Side-chain replacements in a minibinder against a SnoaL-like protein

The target is a bacterial SnoaL-like domain-containing protein: MQTAKTPAQLASFVSPQMVKEKRRDDWLALFAEDGVVQDPVGPSPFDPSGQGHRGKAAIAGFYDNIISKGGDFDFTIHASYPCGDECANVWVGRTTGPDGTVNETPMVTIYKVDSAGKILSLRAFWDFSRLLERMGN

The starting design is a 94-residue helical minibinder: SFLIIFLNIFASNLIQGNLMMAEMVNFDKLEAKLKRYLSSPKSNKKANRRVLKAFEEALKAIKERLKTADPEKRKKLERAKKGVKRLIAALKAH

The predicted pose of the binder on its target:
Amino acid sequence: MQTAKTPAQLASFVSPQMVKEKRRDDWLALFAEDGVVQDPVGPSPFDPSGQGHRGKAAIAGFYDNIISKGGDFDFTIHASYPCGDECANVWVGRTTGPDGTVNETPMVTIYKVDSAGKILSLRAFWDFSRLLERMGN
Amino acid sequence: SFLIIFLNIFASNLIQGNLMMAEMVNFDKLEAKLKRYLSSPKSNKKANRRVLKAFEEALKAIKERLKTADPEKRKKLERAKKGVKRLIAALKAH
């Protein structure tokens, strides 16, 4: 993993690392009190209203109901573009199920941080319809 | 297979009252995929039991919500209940 150039880029590298290491409380600590997670962005089964998981309680719910159920997580960052208090990454998340099968989800993520380096916004762009197609749709 | 991970998340959504995934999935194809997995050498009995328990909890949550559902919500809940019962039956048969 590259050395981060900015607080936003650092947050964008540490966040998936905490998920990989199953460090729930450390992951939650990365967020500002009024932070928001959209994963994926827009209305979806993970966020039917599309308004985002707003505030630490909602973000903890997202971790507990979705992230924690995703099996063993790994990732590869293919490109990272820090711009001021934001950072855009092109990357792939990899989940390994109990049968050893690996599922890869290519994504673009955009992180924005406050002056203390806490995440104000995490927006993940990926195609939920492709996930449903893999399930037989 | 990602199937087990997907099913655990699906069950979790149902327990929380989120019916959107149930409205979007094709239960015929999902059940067929589940049956193929359960008959395969990749099948993991511990993971399967965990998914079964999660869907049994989801079914209880659906039944509870049906007690107070308006007509539109009742329609969605009944569809989800029927589909969930099919998945439970498949899991219990293996």

The site on the target includes a loop carrying P45, F46 and P48, a helical stretch from N65 to G70, a loop around P98 and D99, and the C-terminal region from F128 to N137. Every structure and binding outcome here is a prediction, with no affinity measurement behind it. Each variant is made from, and compared with, the best design so far, called the parent sequence. Replacements are always in the binder.

Problem. What do V25A, in a loop, and L30I, in helix 3, do together?

Solution. They bring a large predicted loss. V25 only grazes target L132 and N137, and L30 grazes target M135. The variant has no reliable modelled placement, and such faint starting contacts do not explain why.

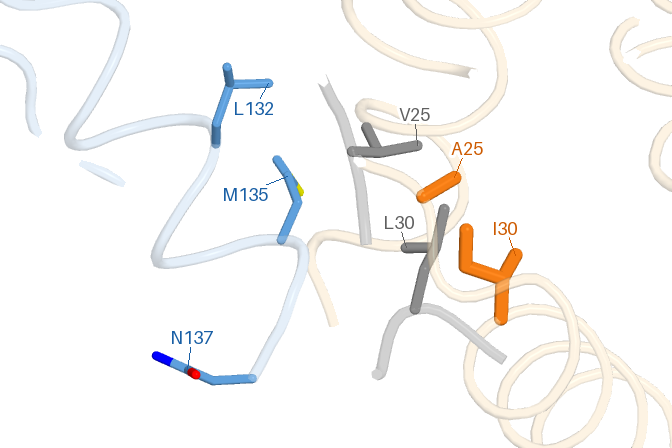
V25A and L30I near target L132, M135 and N137, with old side chains gray, new ones orange and target residues blue. Each close-up shows one of several predicted models, with close polar atoms joined by dashes; only those that persist from model to model count as bonds in the text.

Problem. How does F2S in helix 1 fare alongside the loop replacement N18Q?

Solution. The calculation strongly disfavors the pair. F2 rests against target N103, L131 and M135, while N18 touches target P48 and hydrogen-bonds to the P45 backbone. The variant cannot be placed with confidence. Serine probably leaves a greasy patch uncovered, though glutamine's extra length could also matter.

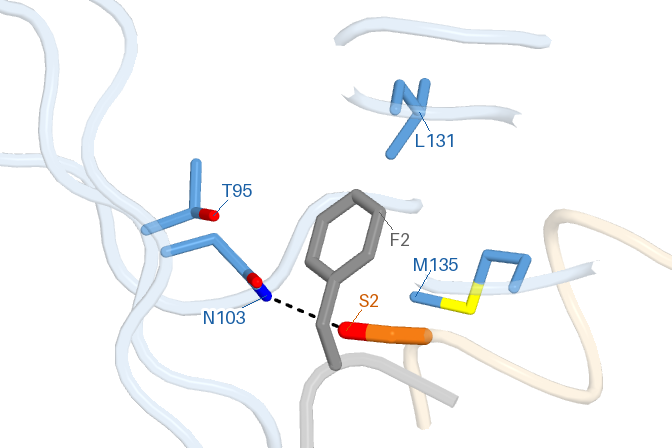
F2S beside target T95, N103, L131 and M135.

Problem. What happens when L30I is paired with M20S in helix 2?

Solution. This variant is predicted to bind more tightly and becomes the parent sequence. M20 spans target S44, P45 and P48, whereas serine touches only P45. Branched, nonpolar I30 settles against target M135, which leucine merely brushed. Binder N13 loses its hydrogen bond to the target P45 backbone. Better nonpolar packing may contribute, but neither replacement is isolated.

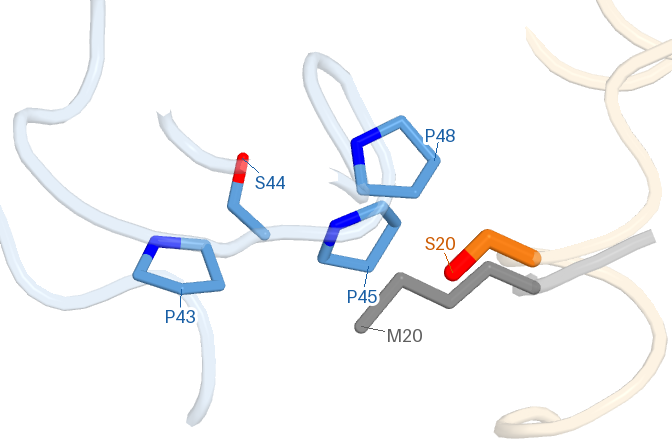
M20S beside target P43, S44, P45 and P48.

Problem. What follows from S20A and M21A in helix 2, plus I30K?

Solution. The combination is expected to hurt badly. In the parent sequence, S20 meets target P45, M21 meets target F46, and I30 meets target M135. No dependable arrangement emerges for the variant. Shortening methionine and putting a charge in place of isoleucine could both remove hydrophobic support.

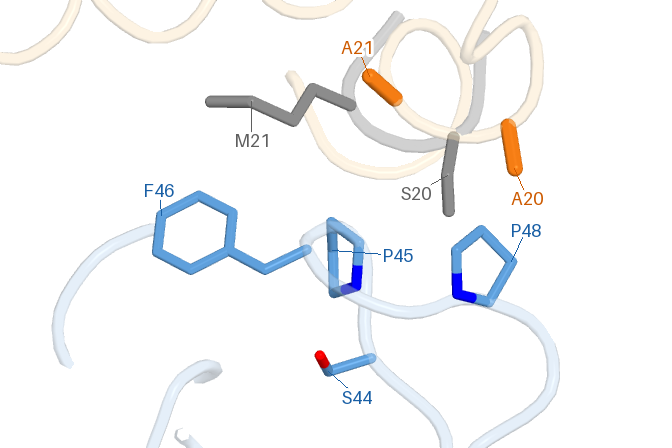
S20A and M21A laid onto the parent's pose, near target S44, P45, F46 and P48.

Problem. How does F6Y in helix 1 combine with S20K?

Solution. The pair is predicted to be severely damaging. F6 lies among target L131, L132 and M135, and S20 against target P45. The variant's position is uncertain, but burying a hydroxyl among nonpolar groups or crowding the proline with lysine could be costly.

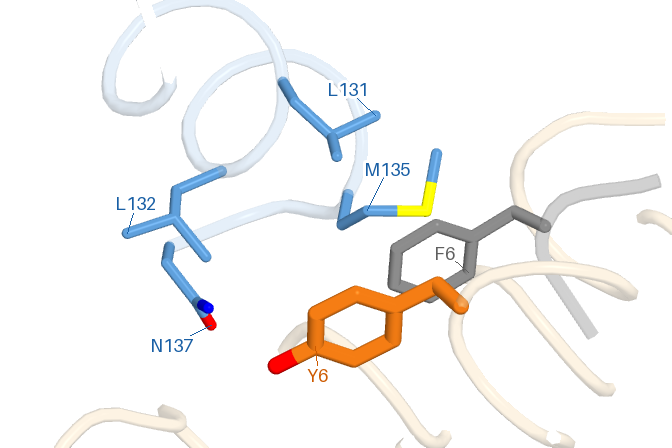
F6Y beside target L131, L132, M135 and N137.

Problem. What comes of L3I and I5T, both in helix 1?

Solution. The result is a predicted gain, and both enter the parent sequence. Residue 3 skims target M135 before and after. T5 keeps isoleucine's contact with target G70 but gives up G97. A smaller, more polar group may suit this glycine-lined spot, though the contacts offer no clear explanation.

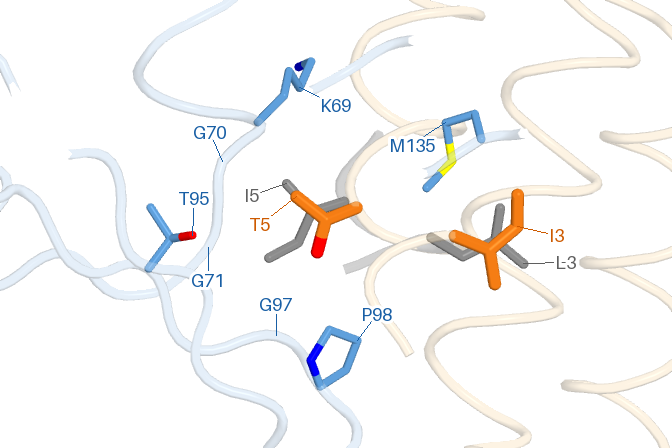
I5T and L3I near target K69, G70, G97, P98 and M135.

Problem. What is the effect of S12N in helix 1 with the loop replacement N26D?

Solution. The variant is predicted to bind more weakly. N12 keeps serine's contacts with target N65 and K69, including the bond to the N65 backbone, and also hydrogen-bonds to the N65 side chain. Residue 26 still bonds to target N137 through its backbone. The contacts leave the loss unexplained: extra hydrogen bonds need not help.

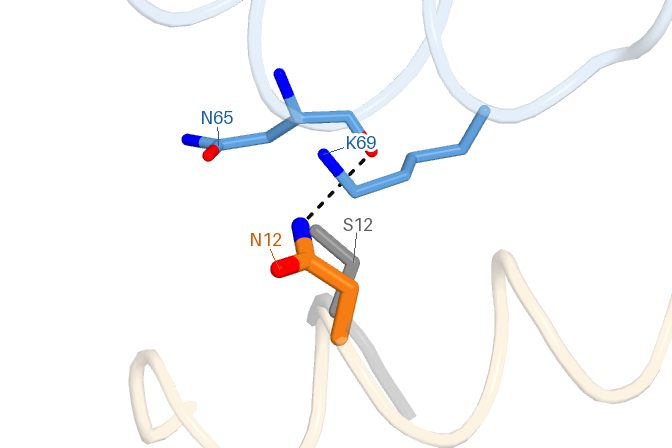
S12N beside target N65 and K69.

Problem. And if N26D comes with N13L in helix 1 and S39G in helix 3?

Solution. This set is favored by the calculation, and all three are carried forward. N13 hardly reaches target P45 and I66, whereas leucine packs against F46 and I66. Binder M21 shifts from target F46 to F128. D26 keeps its backbone bond, and residue 39 makes no lasting target contact. Matching leucine to a hydrophobic surface is a plausible cause, though not an isolated one.

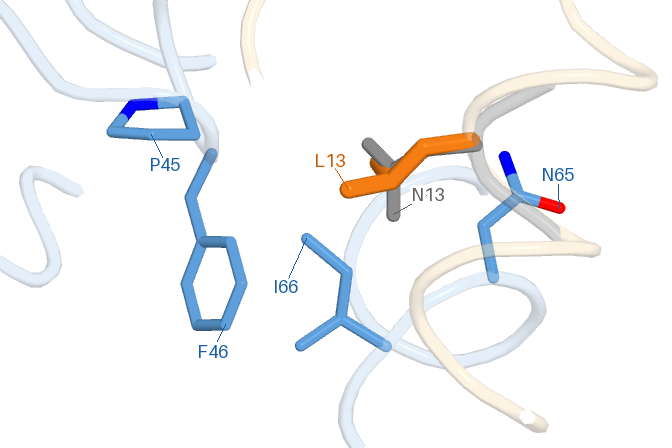
N13L beside target P45, F46, N65 and I66.

Problem. How do S1N at the N-terminus, I4T in helix 1 and N44D in a loop fare?

Solution. They are expected to hurt. Residue 1 keeps its backbone bond to target D99 but loses the one to T101. Binder I4 and N44 both pack against target P98, with N44 also bonding to its backbone; their replacements scarcely touch it. Aspartate cannot donate a hydrogen bond as asparagine does, and target D99 may repel it.

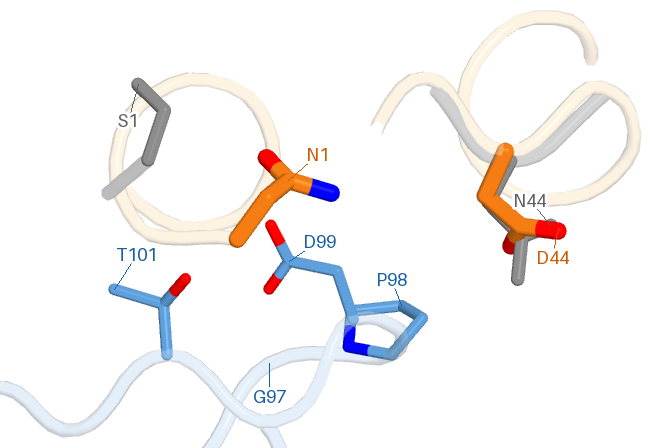
S1N and N44D near target G97, P98, D99 and T101.

Problem. What about Q16H in helix 1 together with N44S?

Solution. The pair is predicted to be tolerated, with no real change, so the parent sequence stays. Histidine lies against target N65 as glutamine does. Shorter binder S44 loses the bond to target P98 and most of the contact, suggesting that this bond is not essential.

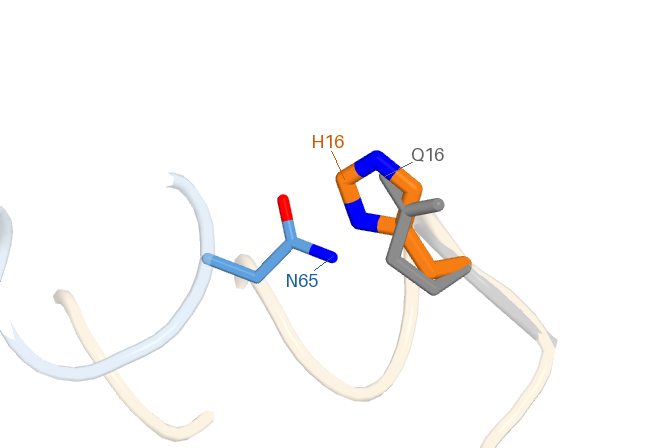
Q16H beside target N65.

Problem. What do L13N and Q16R do to helix 1?

Solution. A large loss is predicted. R16 still meets target N65, but N13 gives up leucine's packing on target F46 and I66, and binder M21 leaves target F128. This mirrors the earlier gain with leucine and suggests a nonpolar preference at 13, although arginine may share the blame.

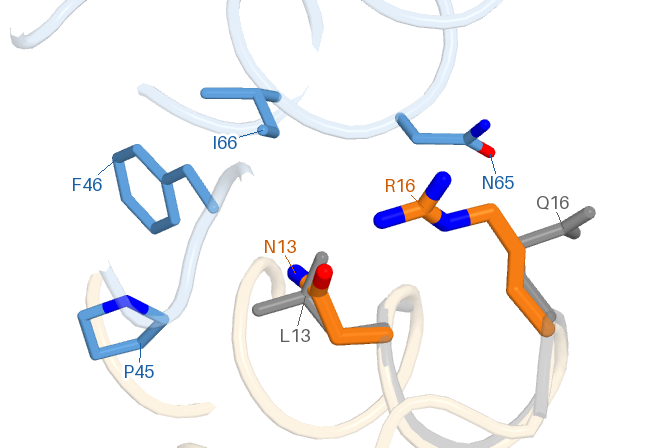
L13N and Q16R near target P45, F46, N65 and I66.

Problem. How does K29M in helix 3 fare with A47G in helix 4?

Solution. The calculation disfavors them. Methionine preserves lysine's contact with target G136. Glycine lacks the methyl group that binder A47 sets against target P98, and binder N44 loses its bond there too. Glycine may also loosen the helix.

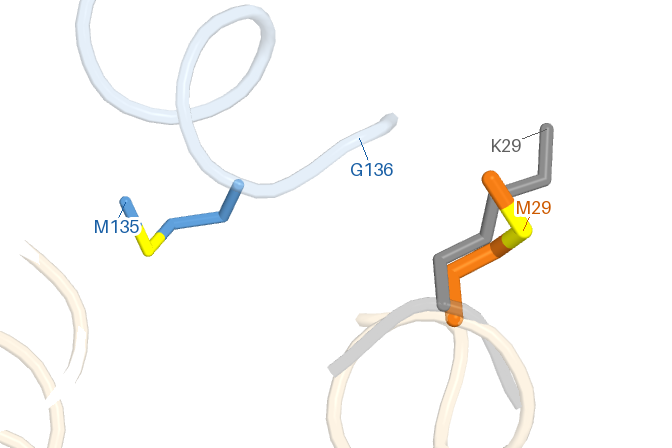
K29M beside target M135 and G136.

Problem. What results from V25Q and, in helix 3, K33Y?

Solution. Weaker binding is predicted. Residue 25 stays marginal, near target L132. Y33 covers target M135 and G136 but loses lysine's hydrogen bond to the R134 backbone. Binder M24 and D26 also lose their backbone bonds to target N137. Lysine's flexible amine may suit the exposed carbonyls at a helix end better than a ring does.

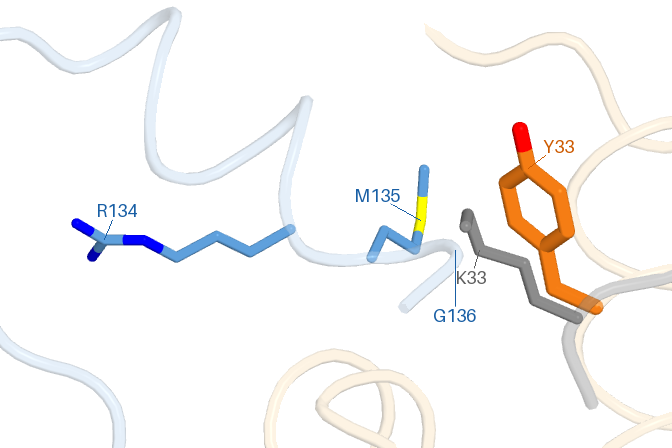
K33Y beside target R134, M135 and G136.

Problem. What happens with I4R plus I30Y and Y37F in helix 3?

Solution. These are predicted to be very damaging. Y30 still touches target M135, but R4 largely leaves target P98, and F37 loses tyrosine's contact with target D99. Binder N44 loses its bond to that proline, and binder A47 its packing. Release of this target loop may outweigh contacts gained elsewhere.

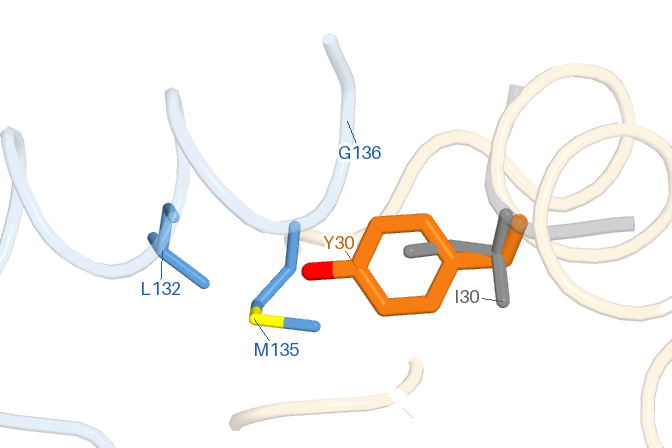
I30Y beside target L132, M135 and G136.

Problem. How do I4K, V25T and A47G behave together?

Solution. The variant is predicted to bind far more weakly. Neither K4 nor G47 keeps its predecessor's contact with target P98. T25 only brushes target N137, and binder M24 loses its backbone bond there. The proline ring seems to prefer nonpolar neighbors.

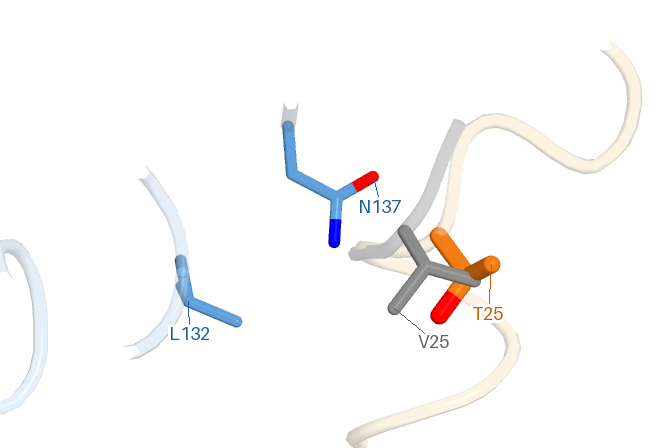
V25T beside target L132 and N137.

Problem. What do S1F and I30E bring?

Solution. They bring a steep predicted loss. F1 retains the backbone bonds to target D99 and T101, but E30 makes only glancing contact with target M135, G136 and N137. Glutamate is probably a poor partner for methionine, though binder Y37 also leaves target D99, so the trouble may be wider.

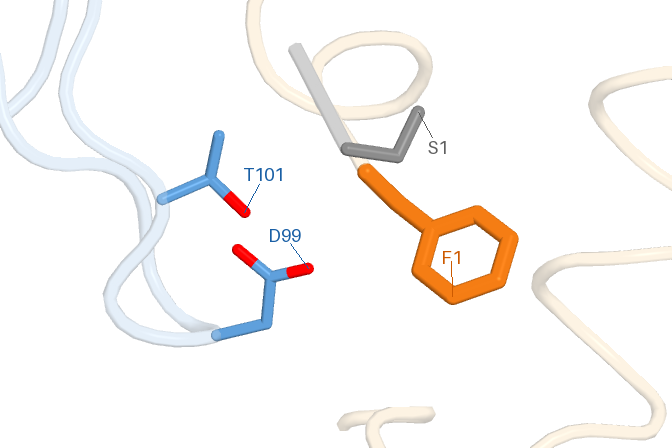
S1F beside target D99 and T101.

Problem. What is the effect of S20W with K29Y?

Solution. The pair is heavily disfavored by the calculation. W20 extends serine's reach from target P45 and P48 to P43 and S44. Y29 spreads from target G136 to M135 and N137, bonding to the latter's backbone. Yet binder M24 leaves target P45, and both M24 and D26 lose their backbone bonds to target N137. The rings may displace their neighbors.

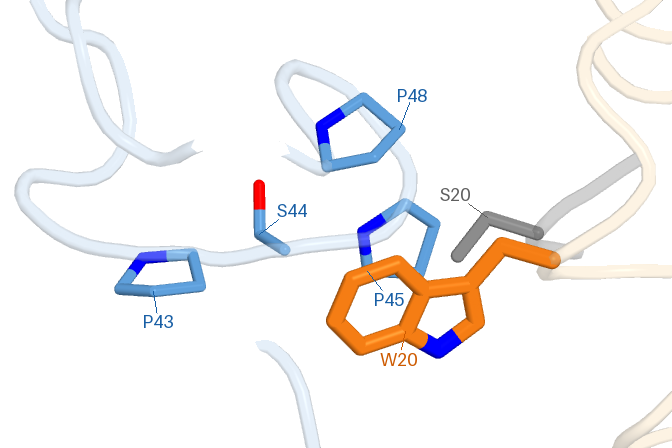
S20W beside target P43, S44, P45 and P48.

Problem. How do N8Y in helix 1, V25H and K29W fare?

Solution. They are expected to hurt greatly. Y8 and H25 turn faint contacts into packing on target K69 and L132, respectively, and W29 adds target M135 to G136. Again binder M24 and D26 lose their backbone bonds to target N137, suggesting that added bulk disturbs the close fit.

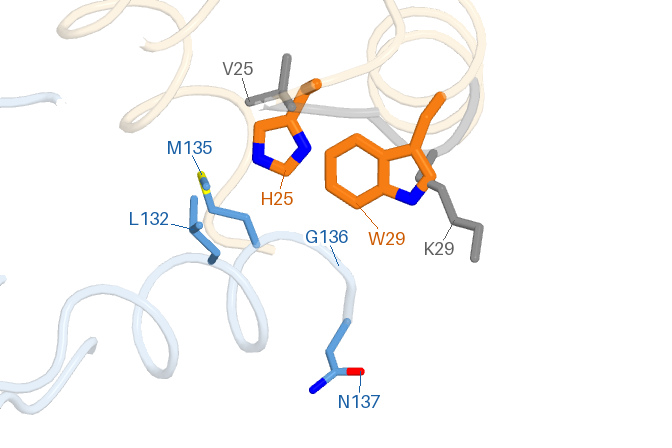
K29W and V25H near target L132, M135, G136 and N137.

The best design carries L3I, I5T, N13L, M20S, N26D, L30I and S39G. It has a confidently modelled interface and a large predicted gain over the start: SFIITFLNIFASLLIQGNLSMAEMVDFDKIEAKLKRYLGSPKSNKKANRRVLKAFEEALKAIKERLKTADPEKRKKLERAKKGVKRLIAALKAH

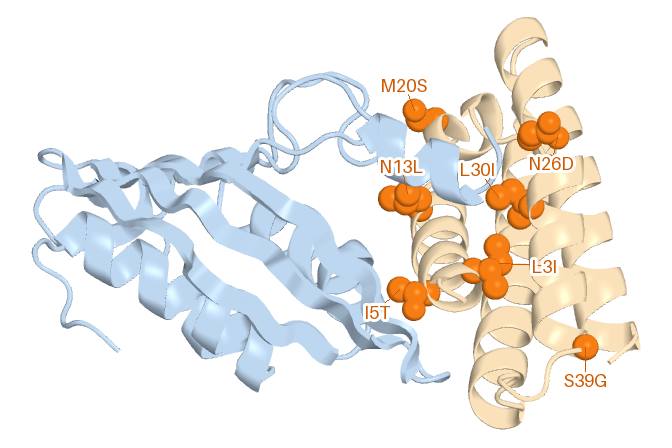
The final complex, with the target pale blue, the binder pale orange and side chains that differ from the start as orange spheres.

Since replacements always come in groups, preferences at single positions are inferences. The predictions favor a nonpolar center: binder F2 and F6 against target L131 and M135, I9 and L13 against target F46, M21 and M24 around target P45, F128 and L132, and I30 against target M135. They also favor compact nonpolar groups, binder I4 and A47, against target P98.

At the edges, the favored design has small polar side chains at binder positions 5, 12 and 20, Y37 beside target D99, and K33 reaching the target R134 backbone. Its own backbone bonds to target D99 and T101 through S1, and to target N137 through M24 and D26. Position 16 appears to accept glutamine or histidine.

The predictions argue against charges at binder positions 4 and 30, polar groups at 2 and 13, glycine at 47, and bulky rings at 20, 25, 29 and 33, where new packing repeatedly comes with lost backbone bonds to the target's C-terminus.